Mutating a minibinder against RaiA

A phenylalanine on one helix of the target, among other aromatic and aliphatic side chains and ringed by charged ones, marked the site studied here. The target was the ribosome-associated translation inhibitor RaiA from a Marinimicrobia bacterium. All structures and binding outcomes below were predicted by computer, and none came from an experiment.

Target sequence: MNINFTARHFRAPDDLRDYAKDAVVRFEKHFDRIDQCEIVMLHENSVFMTEINLHIPQHDLYAKSSSPNGFKSIQGCIDKISSQIVKIVDQWKKHR

Starting binder, 64 residues: MLSAKEARKELRDFLINEYGVTEEAIKDSGFFNAYILYYMIGTPIEEAAEDFVERLEEMRALEQ

Co-folded model of the target and the binder:
Amino acid sequence: MNINFTARHFRAPDDLRDYAKDAVVRFEKHFDRIDQCEIVMLHENSVFMTEINLHIPQHDLYAKSSSPNGFKSIQGCIDKISSQIVKIVDQWKKHR
Amino acid sequence: MLSAKEARKELRDFLINEYGVTEEAIKDSGFFNAYILYYMIGTPIEEAAEDFVERLEEMRALEQ
């Protein structure tokens, strides 16, 4: 799995960058079908906006989340992507 | 494998009943859906719940 983190127009602290990568690694620990993950973060007007593009077999998933707390903006994206995968997995169970 | 609806209900109820986590804490966590997924795909409920609680504590520490 390739994880790419980009901070646009600001310098992300090491602990924030590491948290973002670790969040995806923790997610892959339980769901191991990830081909690529792209994380883009902006920081404007004291608000972090995180975008995540997650590429899994036959699906490209996207989420965006904003928070004054950069860690929460990252986790919000993971939660939204998790919700999308929950729906996909639910459909696998209900094949007919 | 559990349906999404079953997994959500069972994990939520387990957290409330066994760990005393409030429904508001679950809703406000911003990461409950990941744990629903983990439970759906085979993570034991006790493990998923413990990891969720540890994550809540971790996030609160990061807010300090």

That phenylalanine was target F27. The binder's helix 3 lay against it and along the target helix that carries D79, V86 and V89. Binder helix 4 reached target Y19, R26, F71 and K72, while the binder's N-terminus lay by target D90 and K93. Each step mutated the working design, meaning the best binder up to that point, and was compared with it.

Step 1. With R55G, predicted binding stayed about where it was. In helix 4, binder R55 had hydrogen-bonded to target Y19 and rested against target R26, bringing like charges close together. Glycine kept no steady contact, and the salt bridge from binder E6 to target K93 also disappeared. Relief from the repulsion may have offset the lost contacts. The mutation was not kept.

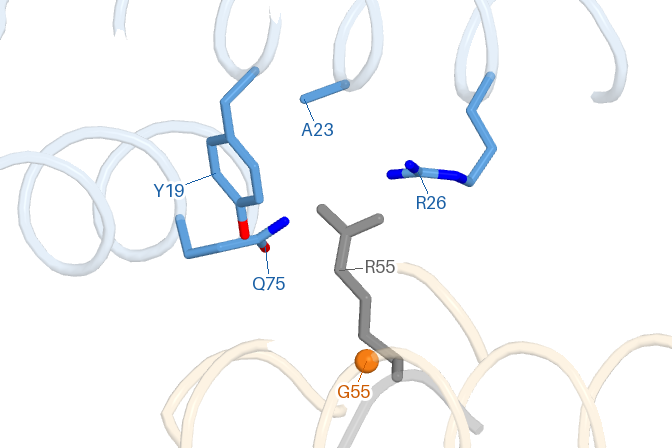
R55G with the old side chain in gray, the new residue in orange, and target Y19, A23, R26 and Q75 in blue. These views use one predicted model apiece and draw its polar contacts as dashes; the discussion ignores those that don't recur across predictions.

Step 2. G30E likely made the binder neither tighter nor looser than the working design. This loop glycine had only grazed target Q75, G76 and D79, and glutamate did much the same, coming near target K72 without forming a salt bridge. Binder A34 gained contact with target F27, to no evident benefit. Glycine stayed.

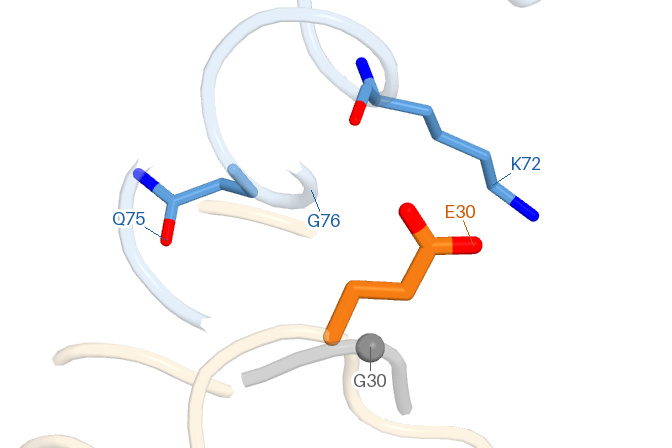
G30E beside target K72, Q75 and G76.

Step 3. A4R with I41S was notable for severely impairing predicted binding. Binder A4, in helix 1, had sat against target D90 with a backbone hydrogen bond, and I41, in helix 3, had touched the hydrophobic target residues F31 and V89. The variant could not be placed reliably on the target. Crowding by arginine and loss of hydrophobic surface to serine were both plausible causes, but the pair did not separate them. Both mutations were dropped.

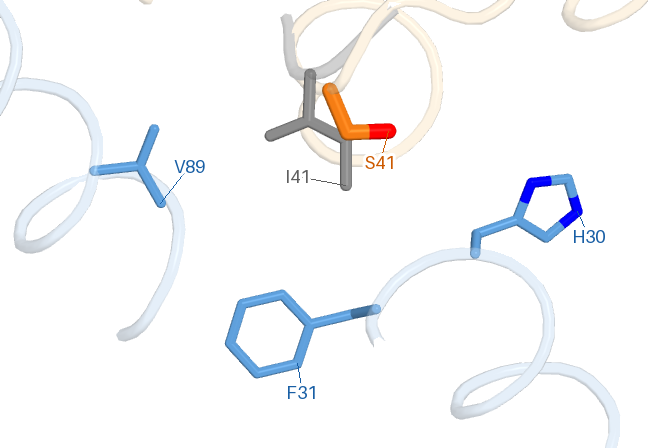
I41S laid onto the earlier design's pose, with target H30, F31 and V89.

Step 4. As far as modelled binding went, R55V was roughly neutral. Valine still leaned on target R26, now without a like charge, but could not hydrogen-bond to target Y19. As with glycine, a favorable and an unfavorable interaction left together and perhaps cancelled out. The working design kept arginine.

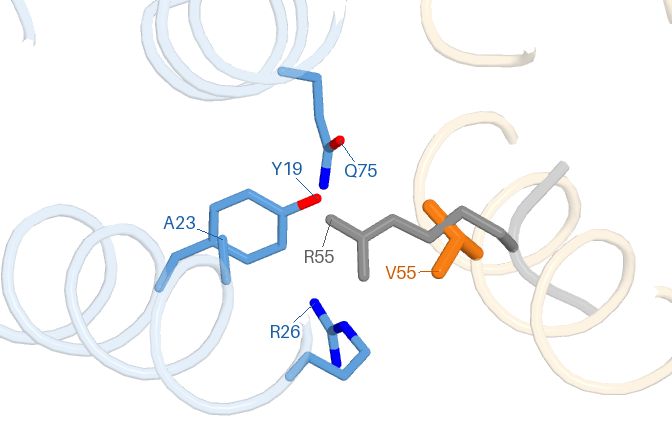
R55V among target Y19, A23, R26 and Q75.

Step 5. For S3Y with E58L, the model suggested that affinity remained about where it had been. In the binder's N-terminal loop, tyrosine lay against target K93, which serine had hardly reached. In helix 4, leucine gave up the salt bridge from E58 to target R26 and only brushed target Y19. Binder D51 gained a hydrogen bond to target H30, while binder E6 and M40 lost their contacts with target K93 and D90, respectively. Gains may have masked losses, and neither mutation was carried forward.

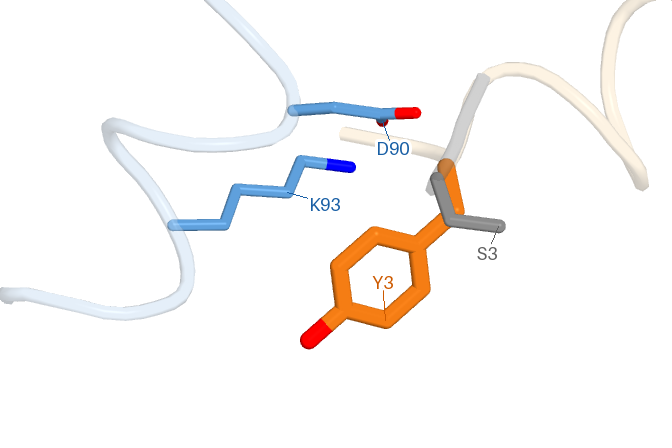
S3Y next to target D90 and K93.

Step 6. With L62E, predicted binding fell steeply. Binder L62, near the end of helix 4, had nestled against the rings of target Y19 and F71, and the glutamate variant had no dependable bound arrangement. A carboxylate is costly to withdraw from water, and these aromatic neighbors probably offered too little in return. Leucine was retained.

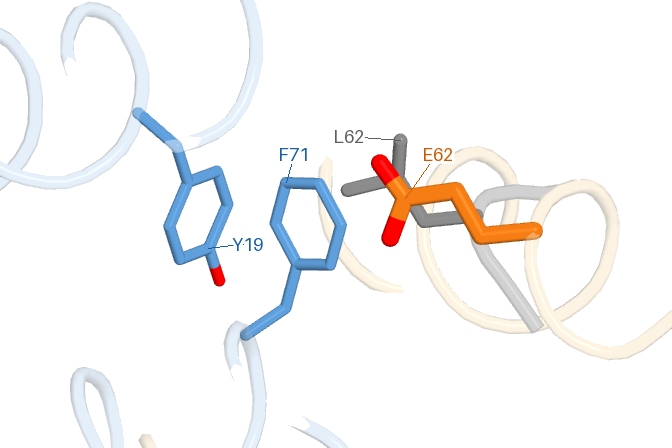
L62E with target Y19 and F71.

Step 7. R55Y likely left the binder about as tight as the working design. Tyrosine preserved the hydrogen bond to target Y19 and lay against both Y19 and R26, with no charge conflict. Binder A34 met target F27 and binder D51 hydrogen-bonded to target H30, while binder E6 lost its salt bridge. The contacts looked more favorable and did not explain the flat result. Arginine stayed, though glycine, valine and tyrosine had all served about equally well.

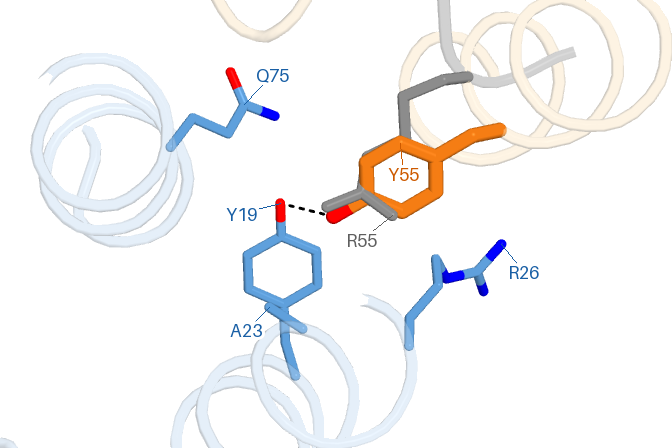
R55Y among target Y19, A23, R26 and Q75.

Step 8. Y38R with I41S was notable for greatly weakening computed binding. In helix 3, Y38 had covered target F27 and H30, whereas arginine put its charge near target R26. Serine lost the contacts of I41 with target F31 and V89 and merely skimmed H30. Binder L37 shifted from target F27 to H30, binder M1 left target V89, and binder E6 lost its salt bridge. The pair seemed to strip hydrophobic cover from the center of the site and was discarded. I41S was shared with step 3, which made it a suspect, but it was never tried alone.

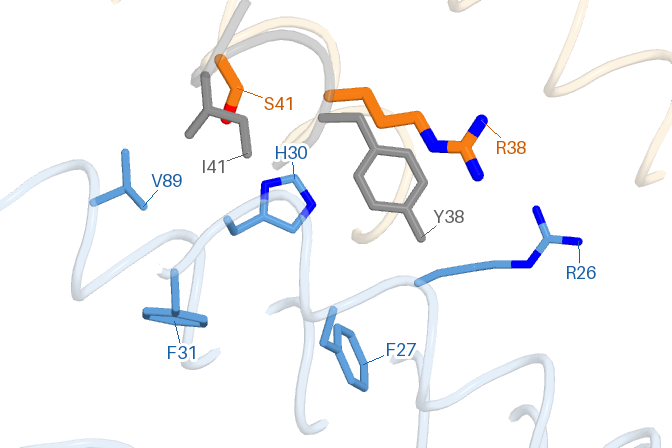
Y38R and I41S facing target R26, F27, H30, F31 and V89.

Step 9. In terms of predicted binding, N33R was strongly detrimental. Binder N33, early in helix 3, had fitted against target D79, S82 and S83 and hydrogen-bonded to D79 through both side chain and backbone. Arginine kept the backbone bond and some contact with D79 but lost the rest, and the binder's E6 salt bridge went too. Despite its charge, arginine made no salt bridge to D79, probably being too long for so close a fit. The mutation was rejected.

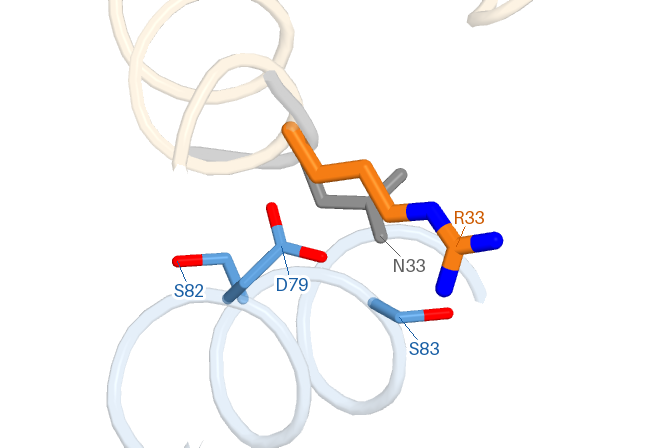
N33R against target D79, S82 and S83.

Step 10. The model suggested that F32K left affinity far lower than before. Binder F32, at the start of helix 3, had made a backbone hydrogen bond to target D79, and the lysine variant yielded no trustworthy placement. Lysine can make the same backbone bond, so that contact did not explain the loss. The ring may have supported the binder's own fold, and it stayed in the working design.

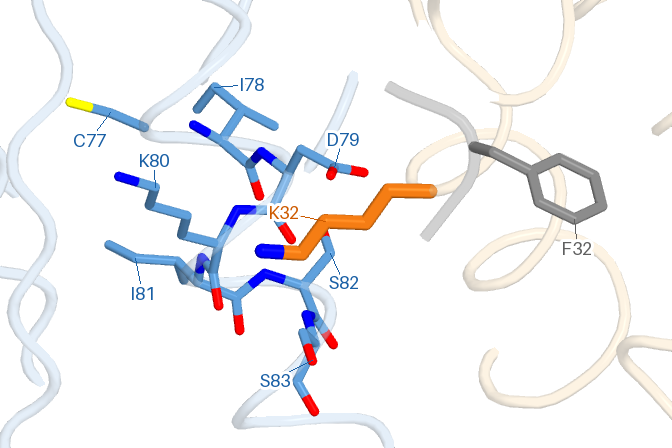
F32K laid onto the earlier design's pose, with target C77, I78, D79, K80, I81, S82 and S83.

Step 11. With N33S, predicted binding essentially stayed put. Serine reproduced the hydrogen bonds to target D79 and the close fit against D79, S82 and S83, and it added a hydrogen bond to S83. Binder E6 again lost its salt bridge. Set beside N33R, this suggested that the position suited a short polar side chain. The working design was unchanged.

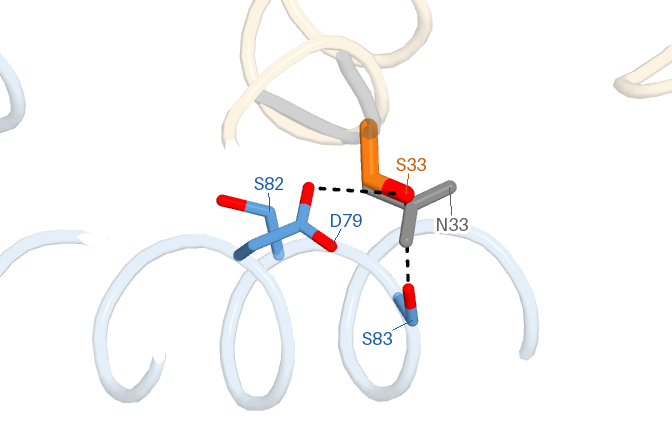
N33S against target D79, S82 and S83.

Step 12. F31L likely made a tighter binder than the working design. In the loop before helix 3, leucine rested on target Q75 just as binder F31 had. The differences were nearby: binder G30 gained a backbone hydrogen bond to target Q75, and binder L37 reached target V89. The smaller side chain may have let the loop settle closer, outweighing the loss of the links from binder E6 to target K93 and from binder T43 to target H30. F31L entered the working design.

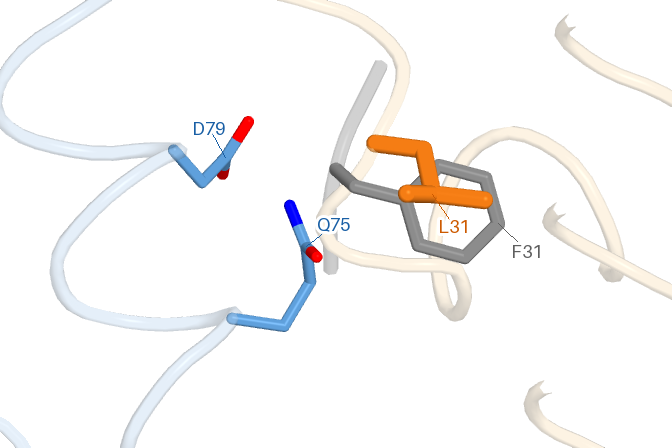
F31L beside target Q75 and D79.

Step 13. Y38F with D51E was notable for improving predicted binding. Phenylalanine kept the contacts of Y38 with target F27 and H30, so these did not need the hydroxyl. In helix 4, D51 had scarcely reached target H30, but the longer glutamate lay against it, hydrogen-bonded to it and formed a salt bridge with target K29. Binder E6, I41 and T43 also regained contact with target K93, V89 and H30, respectively. Glutamate's reach offered a plausible reason, although neither mutation was tested alone. Both were carried forward.

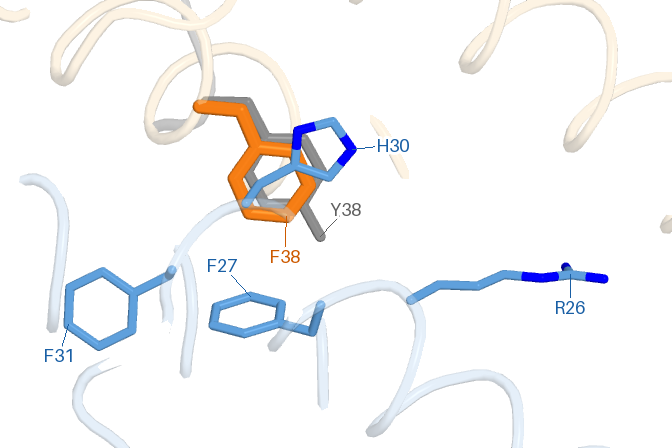
Y38F with target R26, F27, H30 and F31.

Step 14. As far as computed binding went, M59F was about neutral. In the working design, M59 of helix 4 touched target Y19, F71 and Q75. Phenylalanine kept the aromatic partners and exchanged Q75 for K72, while the binder's E6 salt bridge lapsed. Either hydrophobic side chain apparently covered this patch adequately, and methionine stayed.

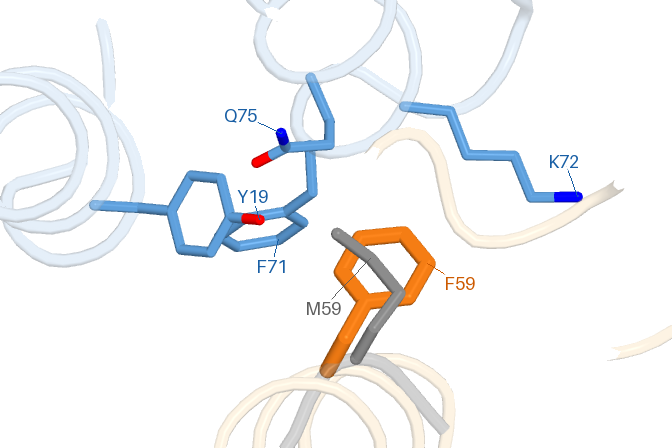
M59F among target Y19, F71, K72 and Q75.

Step 15. For L2Q with E6K, the model suggested little change in affinity. Binder position 2, in the N-terminal loop, only glanced off target K93 with either side chain. In helix 1, lysine removed the salt bridge from E6 to K93 and found no steady partner, and binder M59 lost touch with target F71. That bridge had come and gone across earlier steps, and tolerance of a charge reversal suggested that it contributed little. Neither mutation was kept.

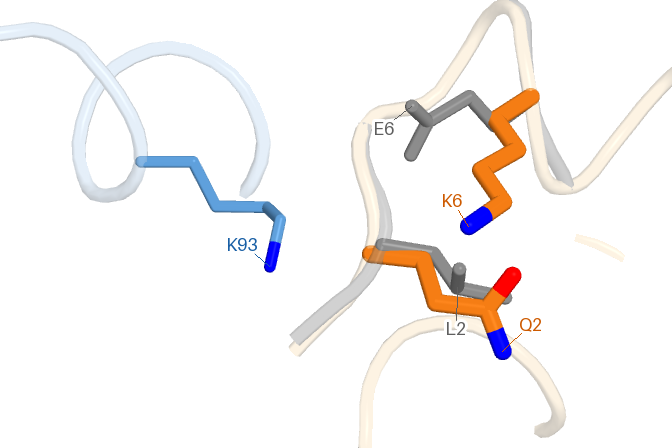
L2Q and E6K near target K93.

Step 16. With E47G, predicted binding held roughly steady. Binder E47, in helix 4, had been at the fringe of target K29 and H30, and glycine made no lasting contact. The salt bridges from binder E51 to target K29 and from binder E6 to target K93 also vanished, which cautioned against crediting step 13 to those bridges alone. Glutamate was retained.

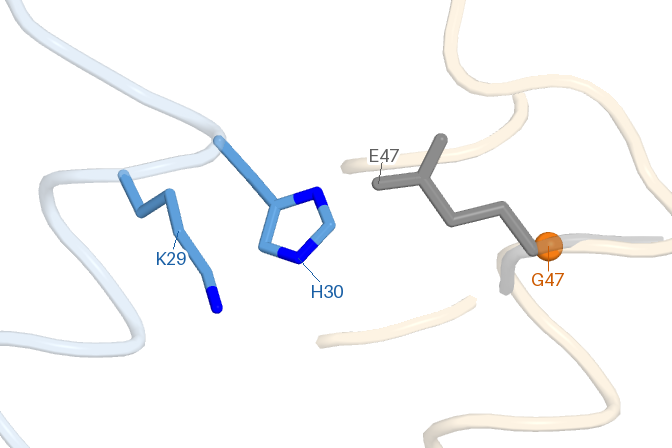
E47G near target K29 and H30.

Step 17. E63V likely made the binder tighter than the working design. At the end of helix 4, E63 had both leaned on target K72 and formed a salt bridge with it. Valine kept only the packing, and binder E6 lost its bridge as well, so the contacts did not readily explain the gain. Exposed salt bridges are often worth little, and valine may have better suited the aliphatic stem of the lysine. E63V was kept.

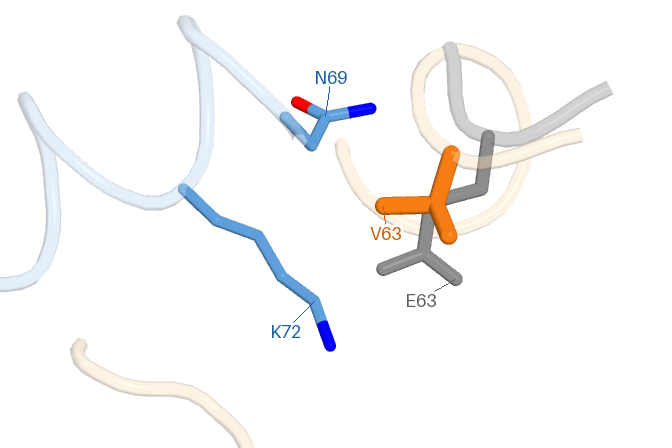
E63V with target N69 and K72.

The best design overall carried F31L, Y38F, D51E and E63V. It was predicted to bind far better than the starting binder, and its interface was modelled with confidence.

Final sequence: MLSAKEARKELRDFLINEYGVTEEAIKDSGLFNAYILFYMIGTPIEEAAEEFVERLEEMRALVQ

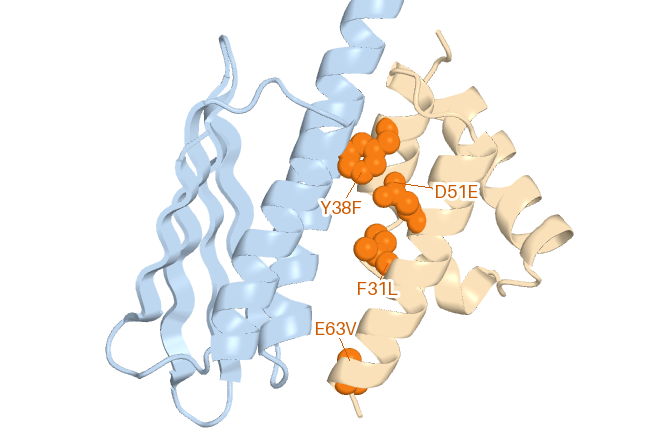
The whole final complex, with the target in pale blue, the binder in pale orange and the side chains that differ from the start as orange spheres.

For this target, the predictions favored a hydrophobic face on binder helix 3, with L37, F38, M40 and I41 covering target F27, F31, I85, V86 and V89. They also favored phenylalanine at binder position 32 and a short hydrogen-bonding residue, asparagine or serine, at 33 against target D79, S82 and S83. In the preceding loop, leucine was preferred to phenylalanine at 31, beside target Q75.

On binder helix 4, the predictions favored leucine at 62 against target Y19 and F71, accepted methionine or phenylalanine at 59, and preferred valine to glutamate at 63 beside target K72. Glutamate at 51, reaching target K29 and H30, was favored in combination with binder F38. Binder positions 2, 3, 6, 30, 47, 55 and 58 tolerated the mutations tried without a predicted gain.

The changes to avoid, by these predictions, were glutamate at binder position 62, lysine at 32, arginine at 33, and serine at 41 combined with arginine at 4 or 38. Overall, they favored hydrophobic cover and close-fitting polar contacts over the preservation of salt bridges at the rim of the site.